Student: The target is a GNAT family acetyltransferase from Vibrio, possibly just one domain of it, and the binder is an antibody Fv.

Target: MTMEWLPAEDKHFARVLTRTNMTPYYDKYGIHWDDEMFDESWLHFDNFEIYNSGQRVGIVRFSHDDNAVYLRDLQIDAHHQNKGAGAATIHFAKQYCQQAAKSELRLRVFSDNPAKALYERLGFVTVGTDDSLIRMATPV

Starting design: VH: QVKLQQSGAEFVKAGASVKLSCKTSGYSFSNSGVHWVKQSPGQGLEWIGEIDNGEGKANYNQKFKGKATLTVDKSSSTAYMHLNSLTSEDSAVYYCTSTKNSYSSWGQGTTVTVSS VL: DIELTQSPLSLPVSLGDQASISCTSSQSLDDPNGFSFLHWYLQKPGQSPKLLIYTVSNLASGVPDRFSGSGSGTDFTLKISRVEAADLGIYFCSQLAPRTYTFGGGTKLEIK

In silico complex, binder last:
Amino acid sequence: MTMEWLPAEDKHFARVLTRTNMTPYYDKYGIHWDDEMFDESWLHFDNFEIYNSGQRVGIVRFSHDDNAVYLRDLQIDAHHQNKGAGAATIHFAKQYCQQAAKSELRLRVFSDNPAKALYERLGFVTVGTDDSLIRMATPV
Amino acid sequence: QVKLQQSGAEFVKAGASVKLSCKTSGYSFSNSGVHWVKQSPGQGLEWIGEIDNGEGKANYNQKFKGKATLTVDKSSSTAYMHLNSLTSEDSAVYYCTSTKNSYSSWGQGTTVTVSS
Amino acid sequence: DIELTQSPLSLPVSLGDQASISCTSSQSLDDPNGFSFLHWYLQKPGQSPKLLIYTVSNLASGVPDRFSGSGSGTDFTLKISRVEAADLGIYFCSQLAPRTYTFGGGTKLEIK
Repeated sequence: MTMEWLPAEDKHFARVLTRTNMTPYYDKYGIHWDDEMFDESWLHFDNFEIYNSGQRVGIVRFSHDDNAVYLRDLQIDAHHQNKGAGAATIHFAKQYCQQAAKSELRLRVFSDNPAKALYERLGFVTVGTDDSLIRMATPV
Repeated sequence: QVKLQQSGAEFVKAGASVKLSCKTSGYSFSNSGVHWVKQSPGQGLEWIGEIDNGEGKANYNQKFKGKATLTVDKSSSTAYMHLNSLTSEDSAVYYCTSTKNSYSSWGQGTTVTVSS
Repeated sequence: DIELTQSPLSLPVSLGDQASISCTSSQSLDDPNGFSFLHWYLQKPGQSPKLLIYTVSNLASGVPDRFSGSGSGTDFTLKISRVEAADLGIYFCSQLAPRTYTFGGGTKLEIK
């Protein structure tokens, strides 16, 4: 297994994958999916494509400020889920945070998203909630 | 660090056109966008529009549709704004800015002076 | 579209005074996606706007701690605990939303 995280060039792939994976949560919580919101966020975030042994399997997207790096989006294609790509990508995110000279990595996750358990195993702790979303953070 | 360097002052006659430039560095140009902002003497800041540097797609404030045209040249990491049919009301300082990663980086501004 | 209304338009002060500047939005700026940003800028004559406060309450790098920002929903405030000469100029609030970028009308902080 050879993982690579490369600057993204395919916004359409990222939008479709994110919409596909997140629509069940958006529908459940009454949140409207908006392609234009995604496309605007693309211009504000640092966007990466995830490759496993030369195959594109997902996307990971960040922003940062003076205080922290924010993991804004982590999506793995359904056929490649539960094979370690998510955990490897969190390791990449911690390296990205160190390279940005930030000491903290933050994210938000829906309370019923199984990724919450993965984040907990990888050192994230809950630091607050906003309606259906849980804020999590880890020192890096 | 994101840096934006704008072209020099423009002195033009009413009815003419002008093309302003904004050269960026310190980030991946194709994965970001540029906003353009107008500041008239004694007035506040007005958003003109934004352009997606990767796709070349622009979105405009309705007030500036037909006045401004936004383009990019990816090979030089440069955004452009073309202003047409200039009038004295177009005399202003024009800024480019990038709002990447919860920040906003601003160019130094380009003064456009339109004479009758 | 979102409109930002600043108050006051002019704020005369003596050096050492406290100052408070208001920015009111026509719509709530609470953003569940963590994407929409309310910022404060200071613009001095002949200069581009300089970021002071990002995302409501966070000081930009190099900004002294006599500056603070607060607010939520539609009402936001910038405060200066003790005004210094370097603080004089025009203050703007701003907000980015999808397909728009909105600025307040400005507040001129000036000597009485």

Where does the antibody sit?

Tutor: Across a helical stretch from target E36 to H44 and the neighbouring loops and strands. The heavy chain meets target K11, L43, H44 and H64, while the light chain reaches E36, M37, D65, D66 and R108. Numbering runs sequentially along each chain. Every structure and every effect on binding here comes from computation, and none is measured.

Student: What does the first step, heavy N31Y, S32K and N101Y, do?

Tutor: The modelled interface deteriorates sharply, so the starting design remains our template, the best so far. Heavy N31 hydrogen-bonds to the target A8 backbone, S32 grazes L43, and N101 bonds to H44 and H64. The variant has no reliable placement. Larger side chains may crowd these sites, but no single change can be blamed.

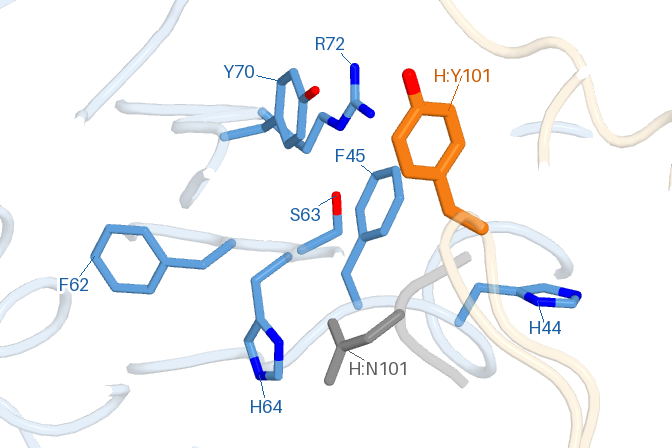
Heavy N101Y overlaid on the earlier pose near target H44, H64 and Y70, with the old side chain gray, the new one orange and target residues blue. Only one of the repeated predictions is pictured each time, with dashes for its possible hydrogen bonds; the text follows the consensus of the predictions, so the two can differ.

Student: What about heavy N53G with light G34T and R99F?

Tutor: The modelled interface improves greatly, and this becomes the template. Light R99, in CDR-L3, forms a salt bridge with target E36. F99 instead lies against E36, M37 and E40, with its backbone bonding to E40. An aromatic ring plausibly suits the methionine and the carbon stems of the glutamates. Light T34 loses the glycine's backbone bond to target R72, and heavy position 53 makes no lasting contact either way. The pose also shifts, bringing heavy N31 to target E9 and W42, so the credit stays with the whole set.

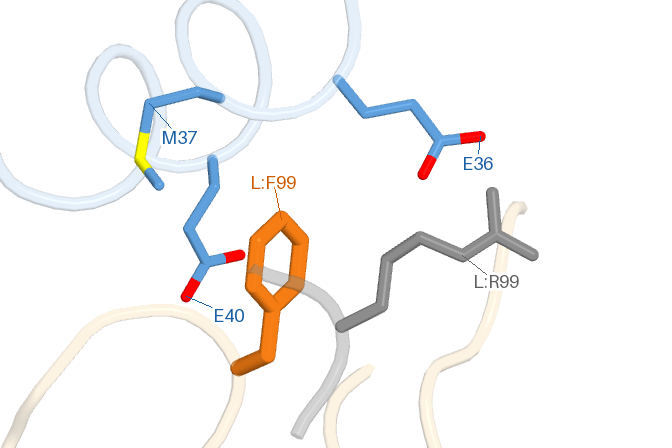
Light R99F beside target E36, M37 and E40.

Student: And heavy N31G with light P32V and F37M?

Tutor: A large deterioration of the modelled interface, so we keep the template. Heavy N31 bonds to target A8, E9 and W42, whereas glycine, lacking a side chain, only brushes W42 and L43. Light V32 loses the proline's backbone bond to target R108, and light M37 loses the ring's contact with S63. The pose moves too.

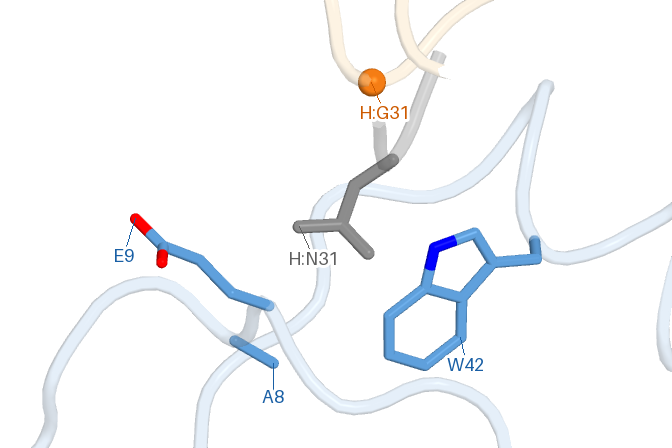
Heavy N31G with target A8, E9 and W42.

Student: How do light N33I and L96H fare?

Tutor: The modelled interface deteriorates badly, and both are dropped. Light N33 hydrogen-bonds to target R108. Isoleucine's side chain cannot do that and rests against target I31 instead. Light H96 keeps the leucine's contact with target H44 and adds a hydrogen bond, but contacts with E9 and S63 disappear elsewhere. An added bond evidently does not guarantee a better design.

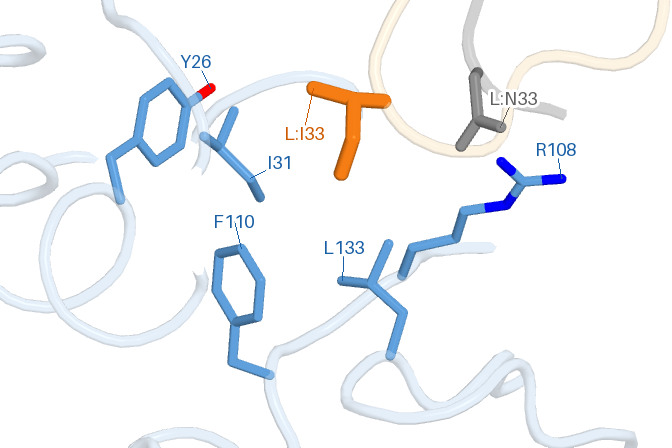
Light N33I near target I31 and R108.

Student: Suppose we take heavy N59T with light F35I and F37Y?

Tutor: The modelled interface deteriorates heavily, leaving the template as it is. Light F35, in CDR-L1, covers target E40, S41, H44 and F45, while isoleucine only skims M37. Light Y37 loses the contact with target S63, and heavy T59 loses a faint one with E40. Removing the broad F35 ring is a plausible cause, though it is not isolated.

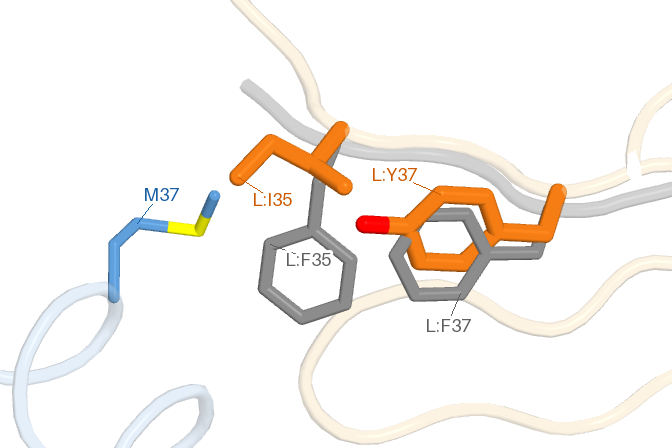
Light F35I and F37Y near target M37, with the old binder overlaid on the new pose.

Student: What happens with heavy N31I and N59R?

Tutor: Here the modelled interface deteriorates severely, and neither is kept. Isoleucine lacks the amide that heavy N31 offers target E9 and W42. Arginine at heavy 59 might seem a match for nearby target E40, but the variant cannot be placed with confidence, so there is no evidence of that pairing.

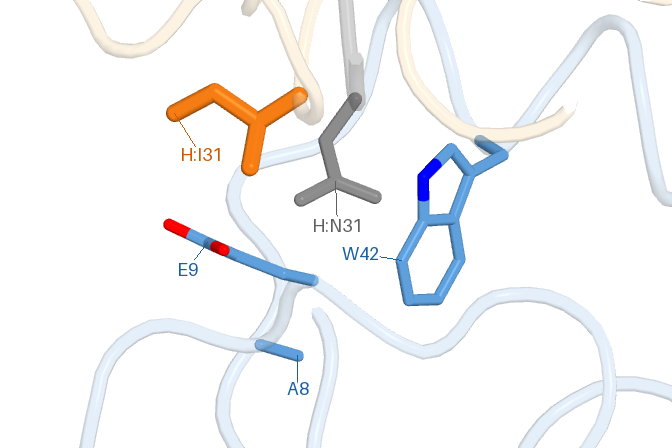
Heavy N31I with target A8, E9 and W42.

Student: And heavy S32L with light P32D?

Tutor: The modelled interface improves, giving a new template. Light P32 holds target R108 through its backbone, and aspartate brings a negative side chain that forms a salt bridge with it. Heavy L32, like the serine, hardly reaches target L43. Elsewhere, heavy K100 gains a bond to the L43 backbone, while some contacts with E9 and W42 fade. The charge pair is the likeliest explanation, though the changes come together.

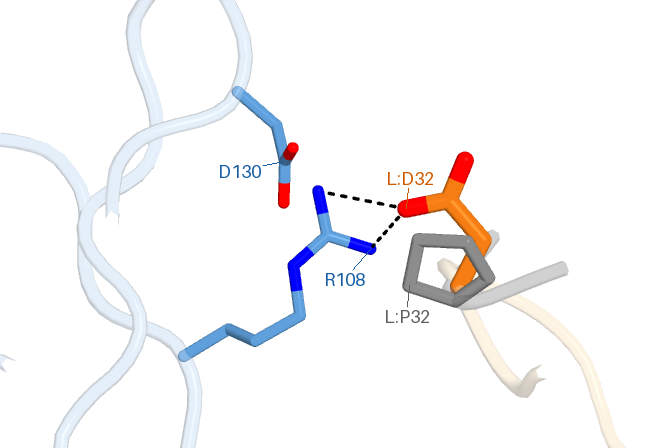
Light P32D near target R108 and D130.

Student: What comes of heavy N101Y with light L96V and F99K?

Tutor: The modelled interface deteriorates drastically, so the template stands. Heavy N101 shares a backbone bond with target H44 and touches D46, light L96 grazes H44, and light F99 covers E36, M37 and E40. The variant finds no dependable pose. Tyrosine may be too bulky at heavy 101, and lysine gives up the ring at light 99, but both explanations are inferences.

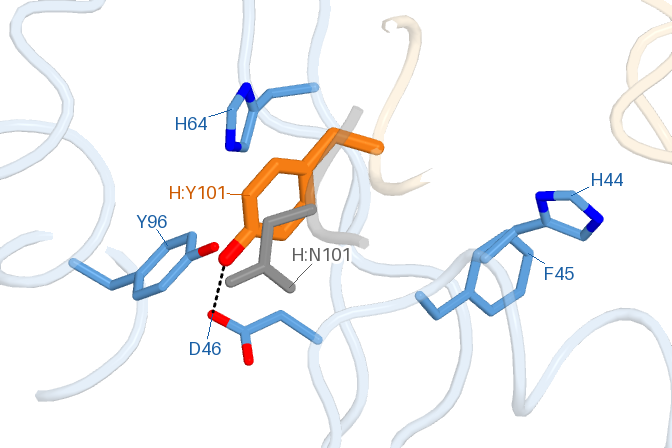
Heavy N101Y near target H44, D46 and H64.

Student: How about heavy N101S and S102N, in CDR-H3?

Tutor: With these the modelled interface improves, and both enter the template. Heavy S101 trades the asparagine's contacts with target H44 and D46 for a place against S63 and H64, bonding to the H64 backbone. Heavy N102 gives up the old serine's bond to that backbone and leans on H64. Light F37 also gains contact with target F45 and S63, and light N58 bonds to the D65 backbone. A smaller residue at 101 may let the loop settle closer.

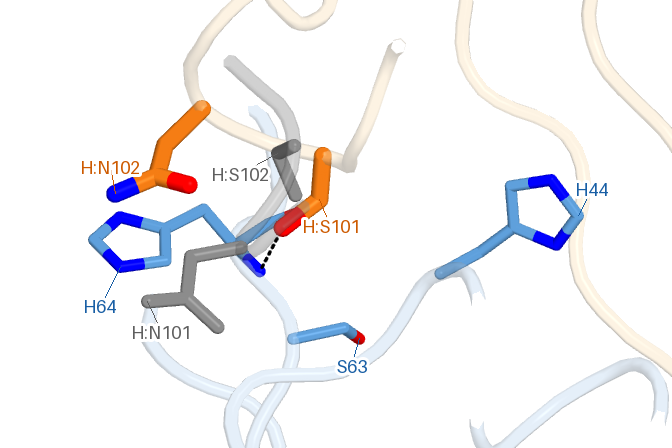
Heavy N101S and S102N near target H44, S63 and H64, with the old binder overlaid on the new pose.

Student: What do heavy G33F and K100S with light N58D do?

Tutor: The modelled interface deteriorates markedly, and none carries forward. Heavy K100 lies along target H44 and bonds to the L43 and F45 backbone, which the short serine fails to do. Heavy F33 adds contact with target E40 and L43 where glycine had almost none. Light D58 gains a salt bridge to target K102 and a bond to H64, but loses the asparagine's bonds to the D65 and D66 backbone. The lost backbone bonds may outweigh the gains.

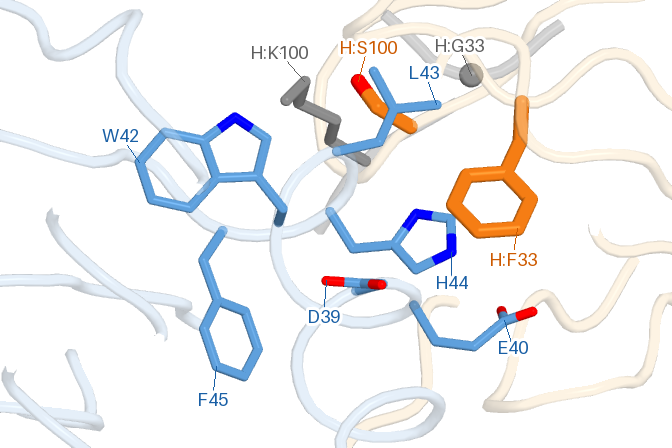
Heavy K100S and G33F near target E40, L43, H44 and F45.

Student: And light S57W with N58Y, in CDR-L2?

Tutor: The template stays, because the modelled interface deteriorates steeply. Light S57 hydrogen-bonds to target D66, while tryptophan merely rests on it. Light Y58 keeps the bond to the D66 backbone and adds one to N67, but loses those to D65 and K102. Heavy-chain contacts also rearrange, with H35 losing its bond to target H44. This polar loop seems to suit small hydrogen-bonding residues better than large rings.

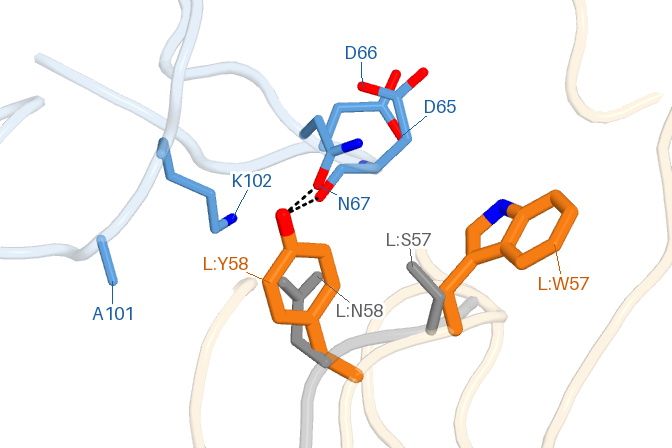
Light S57W and N58Y near target D65, D66, N67 and K102.

Student: What about heavy G33A and T99V?

Tutor: The modelled interface is essentially unchanged, so the template holds. Alanine's methyl group firms up a faint contact with target L43. Valine, similar in shape to threonine, remains only loosely in touch with H44 and brushes L43.

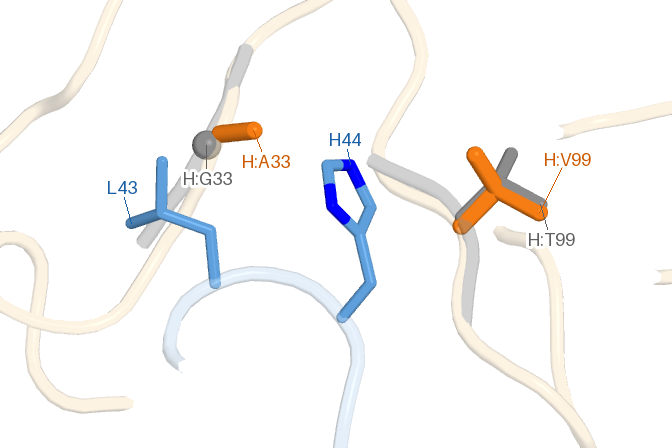
Heavy G33A and T99V beside target L43 and H44.

Student: And heavy S30T together with G33A and T99V?

Tutor: Again the modelled interface holds level, and the template is retained. Heavy position 30 has no consistent target contact as serine or threonine, and the other changes behave as before.

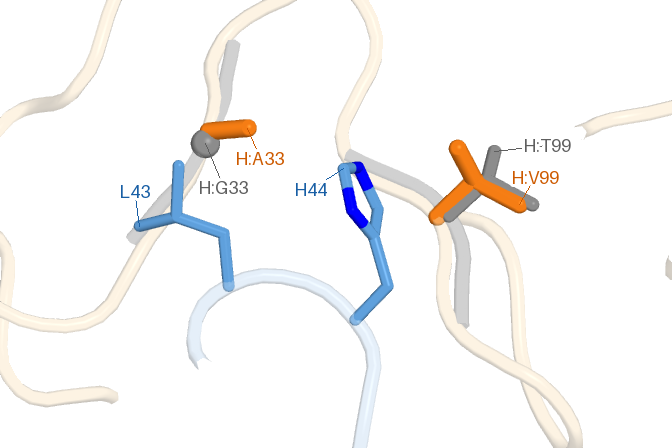
Heavy G33A and T99V with target L43 and H44.

Student: How does heavy E55D with T99V turn out?

Tutor: It leaves the modelled interface about the same, and we keep the template. Heavy E55, in CDR-H2, forms salt bridges with target K11 and R15. The shorter aspartate keeps only K11, and both sit near the like-charged D39. Heavy V99 makes a backbone bond to target H44. Either the R15 bridge matters little or that bond offsets its loss.

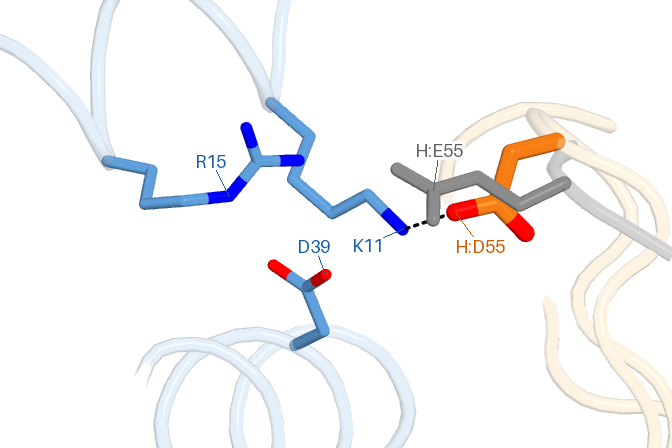
Heavy E55D near target K11, R15 and D39.

Student: And heavy G33A with A58T?

Tutor: There is no appreciable change in the modelled interface, so neither is adopted. Heavy A33 fits against target L43 and H44, more contact than glycine makes but without evident benefit. Heavy position 58 stays out of regular contact either way.

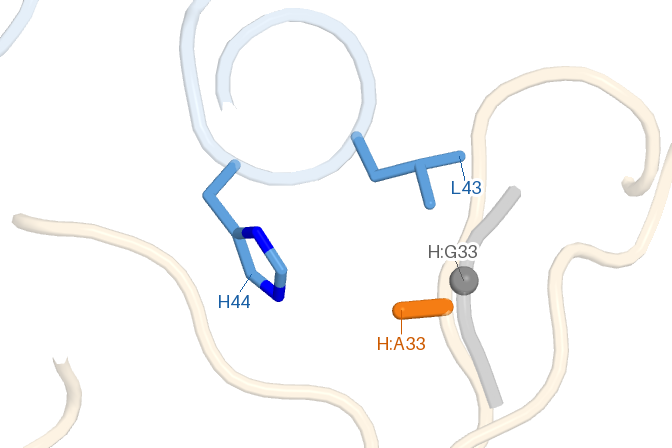
Heavy G33A beside target L43 and H44.

Student: Which design is best overall?

Tutor: The one carrying heavy S32L, N53G, N101S and S102N with light P32D, G34T and R99F. Its modelled interface is confidently placed and greatly improved over the start.

Final design: VH: QVKLQQSGAEFVKAGASVKLSCKTSGYSFSNLGVHWVKQSPGQGLEWIGEIDGGEGKANYNQKFKGKATLTVDKSSSTAYMHLNSLTSEDSAVYYCTSTKSNYSSWGQGTTVTVSS VL: DIELTQSPLSLPVSLGDQASISCTSSQSLDDDNTFSFLHWYLQKPGQSPKLLIYTVSNLASGVPDRFSGSGSGTDFTLKISRVEAADLGIYFCSQLAPFTYTFGGGTKLEIK

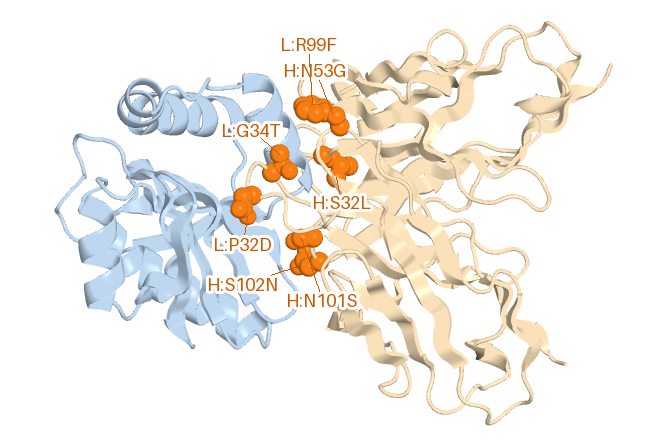
The whole final complex, with the target pale blue, the binder pale orange and side chains that differ from the start as orange spheres.

Student: So what does this target want from a binder?

Tutor: The predictions favor aromatic rings at light 35, 37 and 99, covering target M37, E40, H44 and F45. Around them, they favor acids at light 32 for target R108 and at heavy 52 and 55 for K11. They also favor hydrogen-bonding side chains: lysine at heavy 100 for the backbone flanking target H44, serine at heavy 101 by H64, asparagine at heavy 31 by W42, and light S57 and N58 at the D66 loop.

They disfavor designs that strip those rings or polar groups, or put bulky aromatics at heavy 33 or 101 or light 57 and 58. Modest swaps at heavy 30, 33, 55, 58 and 99 look neutral. Since every step combines changes, these preferences are firmer for the sets than for any single residue.